# Side-chain replacements in a nanobody directed at an HrcA DNA-binding domain-containing protein

The target was the winged helix-turn-helix transcription repressor HrcA DNA-binding domain-containing protein from Haloarculaceae.

Target sequence, possibly a single domain: MSPSPHSVLVTIVERTRETGEAVTAREIALAIDASEAALDEPIDALCACDLLEATARGYRPTVTAHELLALDVDFEDVLVVDVVEE

Starting nanobody, numbered sequentially along the chain: QVQLQESGGGLVQAGGSLRLSCTTSGLTSRISILSWFRQAPGEEREFVGAIAYSSDDTDYADSVKGRFTISRDNAKNTFYLQMNSLKTEDTAVYYCAAGRGAGSRDAEDYDYWGQGTQVTVSS

A model of the two together, with the target as the first chain:
Amino acid sequence: MSPSPHSVLVTIVERTRETGEAVTAREIALAIDASEAALDEPIDALCACDLLEATARGYRPTVTAHELLALDVDFEDVLVVDVVEE
Amino acid sequence: QVQLQESGGGLVQAGGSLRLSCTTSGLTSRISILSWFRQAPGEEREFVGAIAYSSDDTDYADSVKGRFTISRDNAKNTFYLQMNSLKTEDTAVYYCAAGRGAGSRDAEDYDYWGQGTQVTVSS
Repeated sequence: MSPSPHSVLVTIVERTRETGEAVTAREIALAIDASEAALDEPIDALCACDLLEATARGYRPTVTAHELLALDVDFEDVLVVDVVEE
Repeated sequence: QVQLQESGGGLVQAGGSLRLSCTTSGLTSRISILSWFRQAPGEEREFVGAIAYSSDDTDYADSVKGRFTISRDNAKNTFYLQMNSLKTEDTAVYYCAAGRGAGSRDAEDYDYWGQGTQVTVSS
């Protein structure tokens, strides 16, 4: 039962907005009641699509992620497209 | 196979500077954080600082902030710890480490380790 990349991203955006800080995989796992191992694939996908950035302090949403969520586009269409640039 | 190897340790006077290098090979796409730890005799390994593999974002322990800088040279598969204004308290074996899971300062969260390089700061 892997959490969806969309639910992971929304969780990170919400917690980053509340705290102003990057979010660790442990914090995400606790927030969505999943194991850290279950987060490996959704986090990798979000990073590959330029929706998350791994920082020394945790993960945070990119400008692209904020723009995507603000535009109310179909999230699944974004995830099927290969990342072309960084 | 992931391998890490430290170099650059040695004896230096207090107030001096030293640069450590960590040469990496075989890093997988899942490695997101490269870190330095240190261990003084009779103590546990202590987090020194980390650099995010993809973004060069850094984080440092309070005890070294402003004195130590981590950087990378991707062409050489090497990352560095520049240590300035060294104190006798900085004497330790320094280890480089690699792992996944951005933001961790716990040694347990790092999967790959070098053998360590001794840094001795004399008064």

All structures and effects on binding were estimated by computation, and none has been tested experimentally.

## CDR3 and CDR2 at the target's strands and connecting loop

In the first round, the binder received two CDR3 replacements, alanine 102 to aspartate and glycine 103 to alanine, and predicted binding fell sharply. Ala102 had rested against target Ala54, Gly58 and Tyr59, while Gly103 had made a main-chain hydrogen bond with the backbone of target Ala56. The variant could not be placed reliably on the target. So close an approach may leave little room for a charge or an added methyl group, although the two effects were not separated.

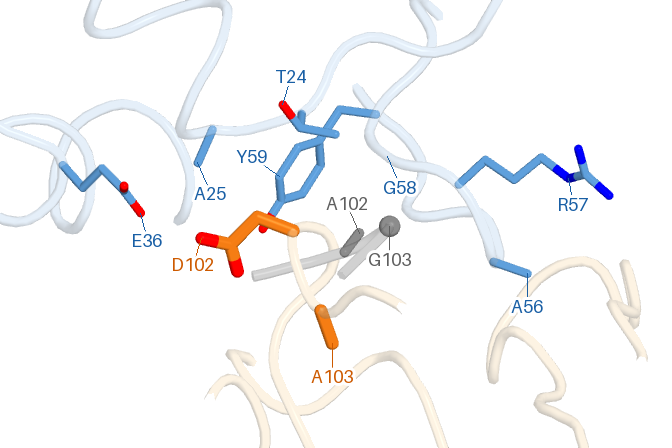
Alanine 102 to aspartate and glycine 103 to alanine near target Ala56, Gly58 and Tyr59, with old side chains in gray, new ones in orange and target residues in blue. Each close-up shows one of several predicted models, with close polar atoms joined by dashes; some don't hold up in repeat predictions, and the text doesn't count them.

Following the replacement of serine 55 to isoleucine in CDR2, predicted binding was enhanced over the starting design. The serine had only grazed target Glu53 and Ala54, whereas isoleucine packed against Glu53 and Thr55, plausibly because its branched hydrocarbon covered the nonpolar parts of that strand. Elsewhere, binder Ile33 met target Ala56 and binder Asp109 formed a salt bridge with target Arg26, while binder Asp57 and Asp59 lost some packing. This variant became the working design.

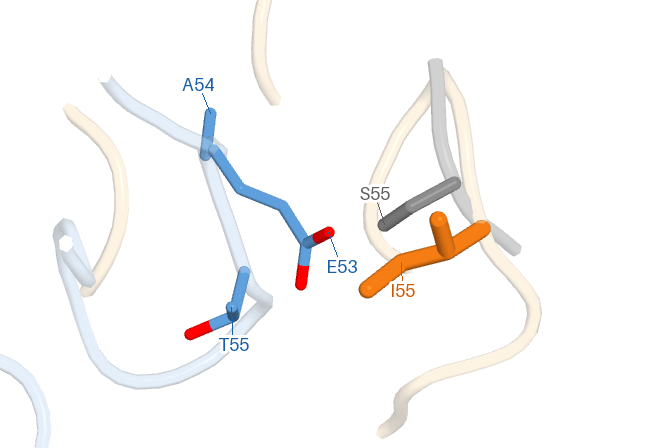
Serine 55 to isoleucine beside target Glu53, Ala54 and Thr55.

After threonine 28 to asparagine in CDR1 and alanine 50 to leucine in CDR2, computed affinity stood below that of the working design. Position 28 made no lasting contact in either form. Leu50 pressed on target Ala56, which alanine had scarcely reached, but binder Ile33 lost its contact there and binder Asp109 lost its salt bridge. The larger leucine may have displaced a neighbour from the same patch, and the pair was discarded.

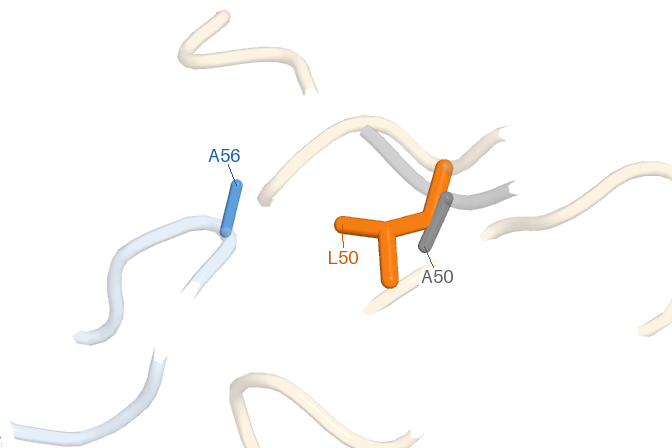
Alanine 50 to leucine beside target Ala56.

Changing aspartate 106 to tyrosine in CDR3 would, according to the model, leave binding essentially untouched. A salt bridge with target Arg26 gave way to packing against the same residue, and binder Asp59 regained contact with target Ala56. Aromatic rings can lie favorably along arginine, so one interaction may have compensated for the other. Asp106 was retained.

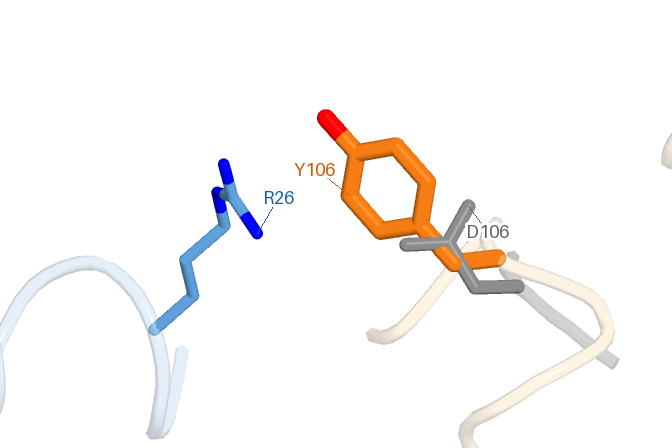
Aspartate 106 to tyrosine beside target Arg26.

With serine 104 to tyrosine, also in CDR3, the modelled interaction suffered severely. The serine had made no consistent contact with the target, and the variant had no dependable binding orientation. The contacts offered no explanation, and the working design stayed as it was.

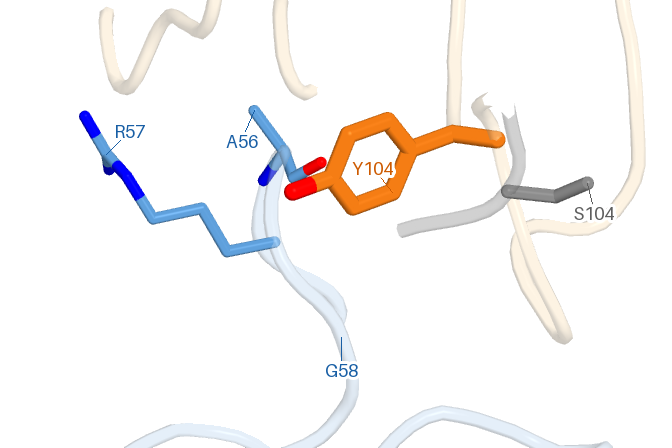
Serine 104 to tyrosine, superimposed on the earlier design's pose, near target Ala56, Arg57 and Gly58.

## Around target Thr55, Ala56 and Arg57

The next round combined isoleucine 33 to glutamate with isoleucine 55 to glutamine, and predicted binding went down. Binder Ile33 had covered target Ala56, and Ile55 had lain against target Glu53 and Thr55. No trustworthy arrangement emerged for the variant, which was set aside. Polar side chains probably suited these packing sites less well, but neither replacement could be blamed individually.

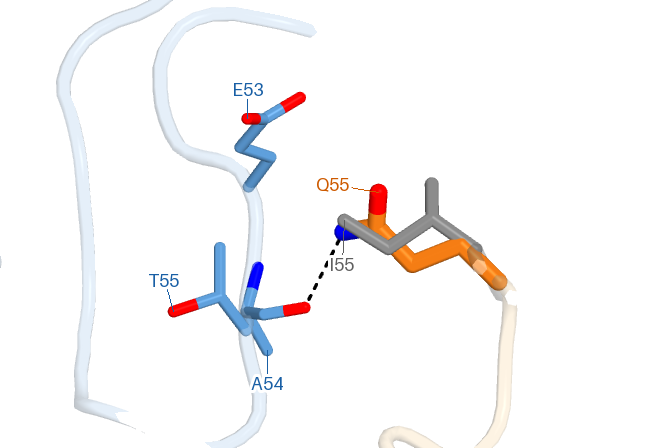
Isoleucine 55 to glutamine beside target Glu53, Ala54 and Thr55.

Following threonine 28 to arginine and aspartate 59 to glutamine, expected binding was about the same. Position 28 again stayed clear of the target. In CDR2, Gln59 kept the aspartate's packing against target Arg57, extended it to Ala56 and hydrogen-bonded to the Ala56 backbone. These added contacts brought no evident advantage, and neither replacement was kept.

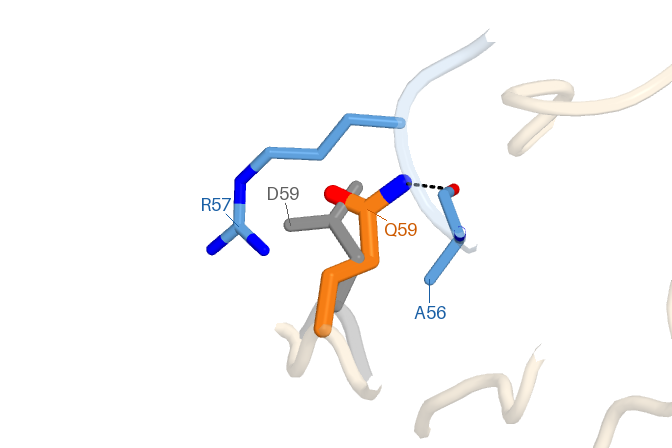
Aspartate 59 to glutamine beside target Ala56 and Arg57.

Predicted affinity after alanine 52 to valine and glycine 103 to alanine lay far below that of the working design. Binder Ala52 had sat against target Thr55, and Gly103 had bonded to the backbone of target Ala56. With both enlarged, the complex could not be modelled with confidence. Crowding at either site was plausible, although Ala103 had also featured in the first round's loss.

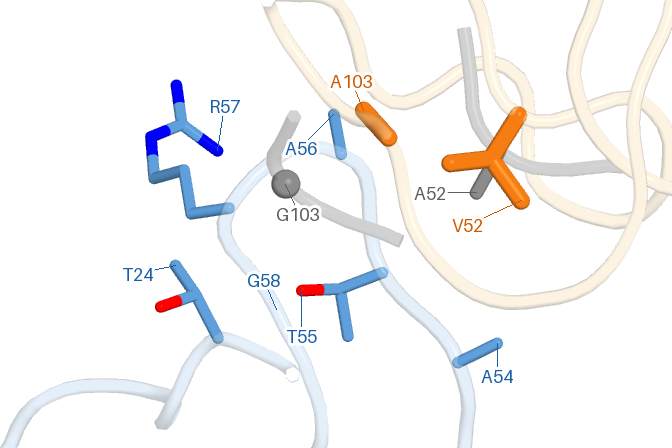
Glycine 103 to alanine and alanine 52 to valine near target Thr55, Ala56 and Arg57.

Made alone, glycine 103 to arginine was predicted to compromise binding severely. A defined complex, with its backbone hydrogen bond to target Ala56, gave way to an uncertain placement. This round isolated position 103 and suggested that CDR3 needed the small size or backbone flexibility of glycine to approach the target loop. Gly103 was retained.

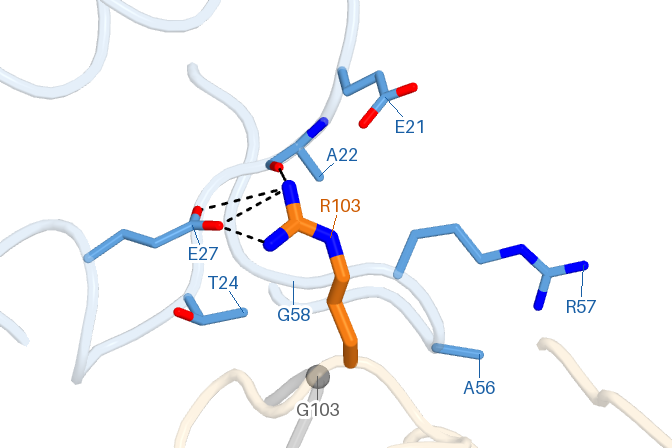
Glycine 103 to arginine near target Thr24, Glu27, Ala56 and Arg57.

## CDR3 near target Arg26 and Glu36

When glycine 101 to aspartate was combined with serine 104 to tyrosine, the predicted interaction benefited greatly, and the variant became the working design. Gly101 had only brushed target Tyr59, whereas Asp101 hydrogen-bonded to it, despite lying near the like charge of target Asp40. Unlike the unengaged serine, Tyr104 packed against target Thr24 and Arg26 and formed hydrogen bonds with the Arg26 backbone and Glu36. Binder Arg100 lost a backbone hydrogen bond to target Tyr59 and binder Asp106 lost its salt bridge, while binder Asp109 was relieved of its proximity to the negative target Glu36.

The same tyrosine had been strongly unfavorable alone, so its effect depended on position 101. Aspartate may have shaped CDR3 so that the ring could reach its site, but Asp101 was never examined by itself.

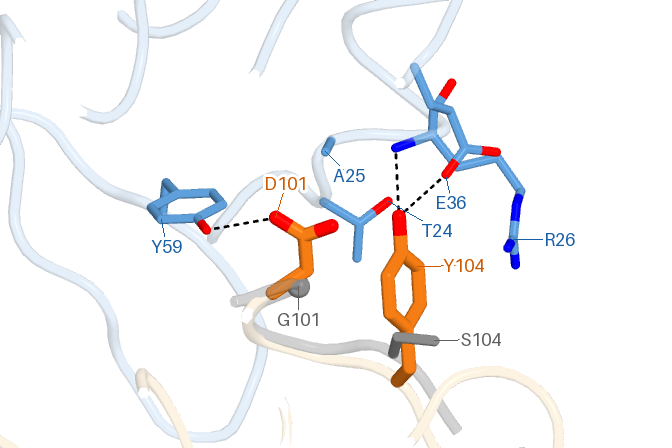
Serine 104 to tyrosine and glycine 101 to aspartate near target Thr24, Arg26, Glu36 and Tyr59.

## CDR1 and the contacts with the target loop

On replacement of serine 29 to phenylalanine in CDR1, computed binding stayed roughly where it was. Neither side chain engaged the target in a sustained way, so the ring apparently had nothing to contribute. Ser29 was kept.

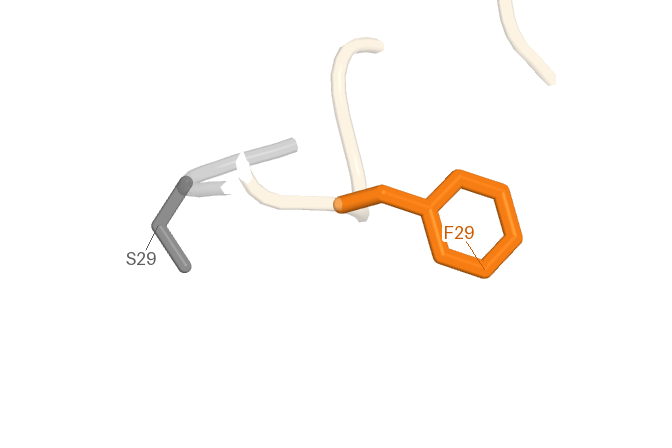
Serine 29 to phenylalanine, with the old binder superimposed on the new pose and no target residue near enough to draw.

Following aspartate 57 to serine and glycine 103 to valine, predicted binding was greatly reduced, and the pair was rejected. Binder Asp57 had hydrogen-bonded to the backbone of target Ala56, while Gly103 by now lay in light contact with target Thr24 and the stretch from Thr55 to Gly58. The variant found no convincing position. A branched side chain in that narrow space was a likely cause, consistent with the earlier rounds, although removing Asp57 may have contributed.

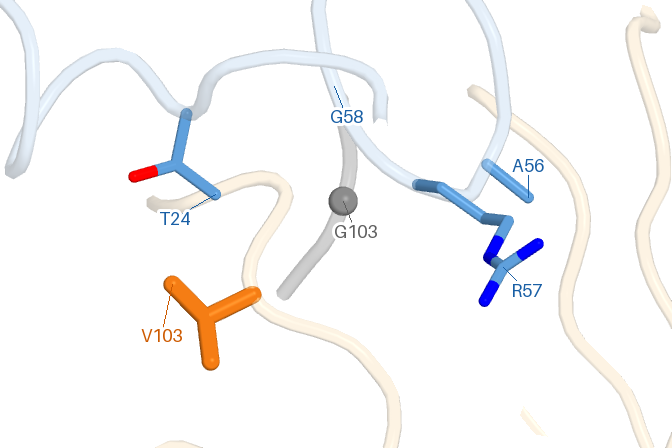
Glycine 103 to valine near target Thr24, Ala56, Arg57 and Gly58.

## The target helix bearing Asp40 and Asp44

After arginine 30 to histidine in CDR1 and glycine 99 to aspartate in CDR3, modelled affinity stood above that of the working design, and both were carried forward. Arg30 had packed against target Asp44 and formed a salt bridge with it, whereas His30 made a hydrogen bond. Position 99 had no stable target contact before or after. Its neighbour Arg100, however, gained packing against target Asp40 and salt bridges with Asp40 and Asp44, while binder Asp101 lost its hydrogen bond to target Tyr59. The gain may have come from Arg100 taking over this acidic helix face, but could not be assigned to either replacement alone.

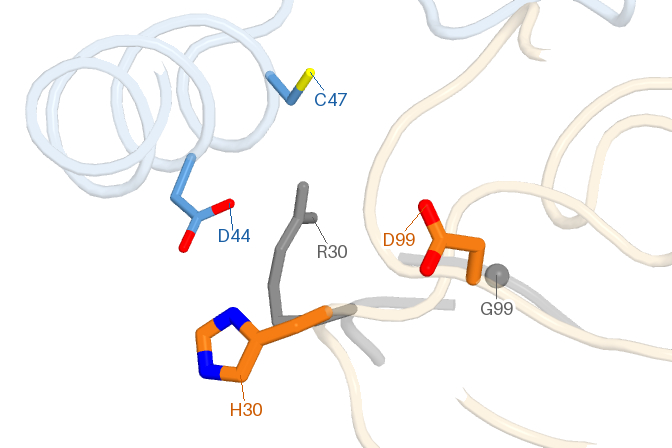
Arginine 30 to histidine and glycine 99 to aspartate, with target Asp44 and Cys47.

## CDR1 and CDR2 around the strand contacts

Changing serine 54 to threonine in CDR2 was expected to leave binding much as it was. The serine had no persistent contact, and threonine only skimmed target Ala54, presumably too lightly for its extra methyl group to matter. It was not adopted.

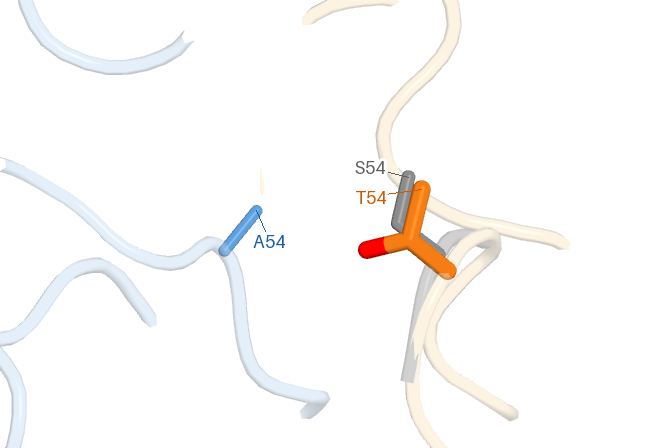
Serine 54 to threonine beside target Ala54.

When serine 29 to phenylalanine was repeated in the current working design, the predicted interaction suffered heavily. Ser29 still had no regular target contact, and the variant could not be positioned reliably, so the contacts did not explain the loss. Because the same replacement had been neutral before His30 and Asp99 arrived, these may have made CDR1 less tolerant of a bulky ring. Serine again remained.

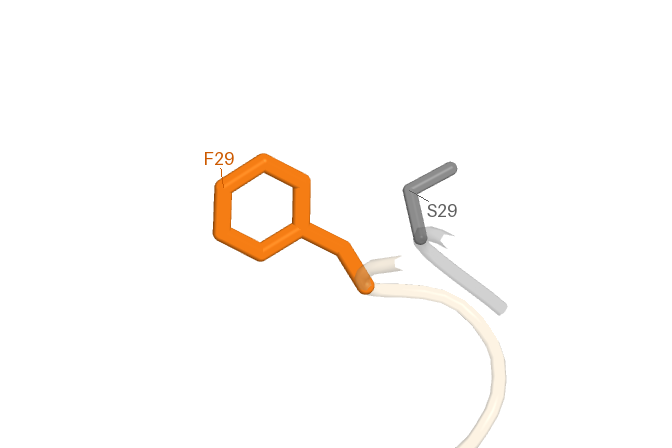
Serine 29 to phenylalanine, superimposed on the earlier design's pose, with no target residue near enough to draw.

With isoleucine 33 to alanine and serine 54 to threonine, predicted binding held about level. Ala33 gave up the packing against target Ala56, and Thr54 again just reached target Ala54. Binder Thr58 gained a backbone hydrogen bond to target Arg57, and binder Asp101 recovered its bond to target Tyr59, perhaps offsetting the lost packing. Neither replacement was carried forward.

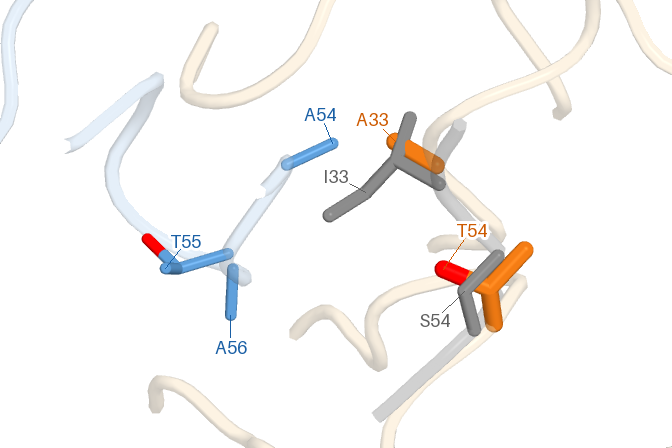
Isoleucine 33 to alanine and serine 54 to threonine near target Ala54, Thr55 and Ala56.

## The interface as a whole

The best design combined serine 55 to isoleucine, glycine 101 to aspartate, serine 104 to tyrosine, arginine 30 to histidine and glycine 99 to aspartate. Its interface was modelled with confidence, and it was predicted to bind far better than the starting nanobody.

Final sequence: QVQLQESGGGLVQAGGSLRLSCTTSGLTSHISILSWFRQAPGEEREFVGAIAYSIDDTDYADSVKGRFTISRDNAKNTFYLQMNSLKTEDTAVYYCAADRDAGYRDAEDYDYWGQGTQVTVSS

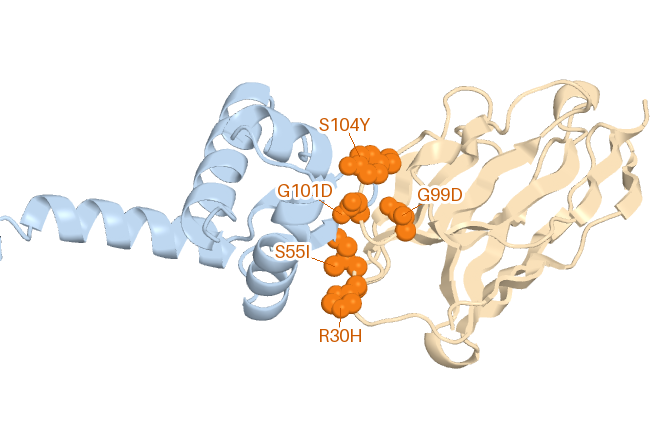
The whole final complex, with the target in pale blue, the binder in pale orange and side chains that differ from the start as orange spheres.

Along the target's strands and loop, the predictions favored nonpolar packing: binder Ile55 and Ala52 against target Thr55, and binder Ala102 against target Ala54, Gly58 and Tyr59. Binder Asp57 bonded to the target Ala56 backbone, and binder Asp59 paired with target Arg57, although glutamine served about as well. Binder Ile33 covered target Ala56 but appeared dispensable.

At the acidic helix, the models favored the positive binder Arg100 across target Asp40 and Asp44, in a design carrying His30 and Asp99 together. Around target Thr24, Arg26 and Glu36, they favored the ring and hydroxyl of binder Tyr104, provided Asp101 accompanied it, with binder Asp109 supplying a counter-charge to Arg26.

The predictions argued most consistently against replacing binder Gly103, since every variant with a side chain there fared far worse. They also disfavored phenylalanine at position 29 once His30 and Asp99 were present. On the weaker evidence of paired replacements, they discouraged added bulk at binder positions 50 and 52, a charge at 102, and polar residues at both 33 and 55.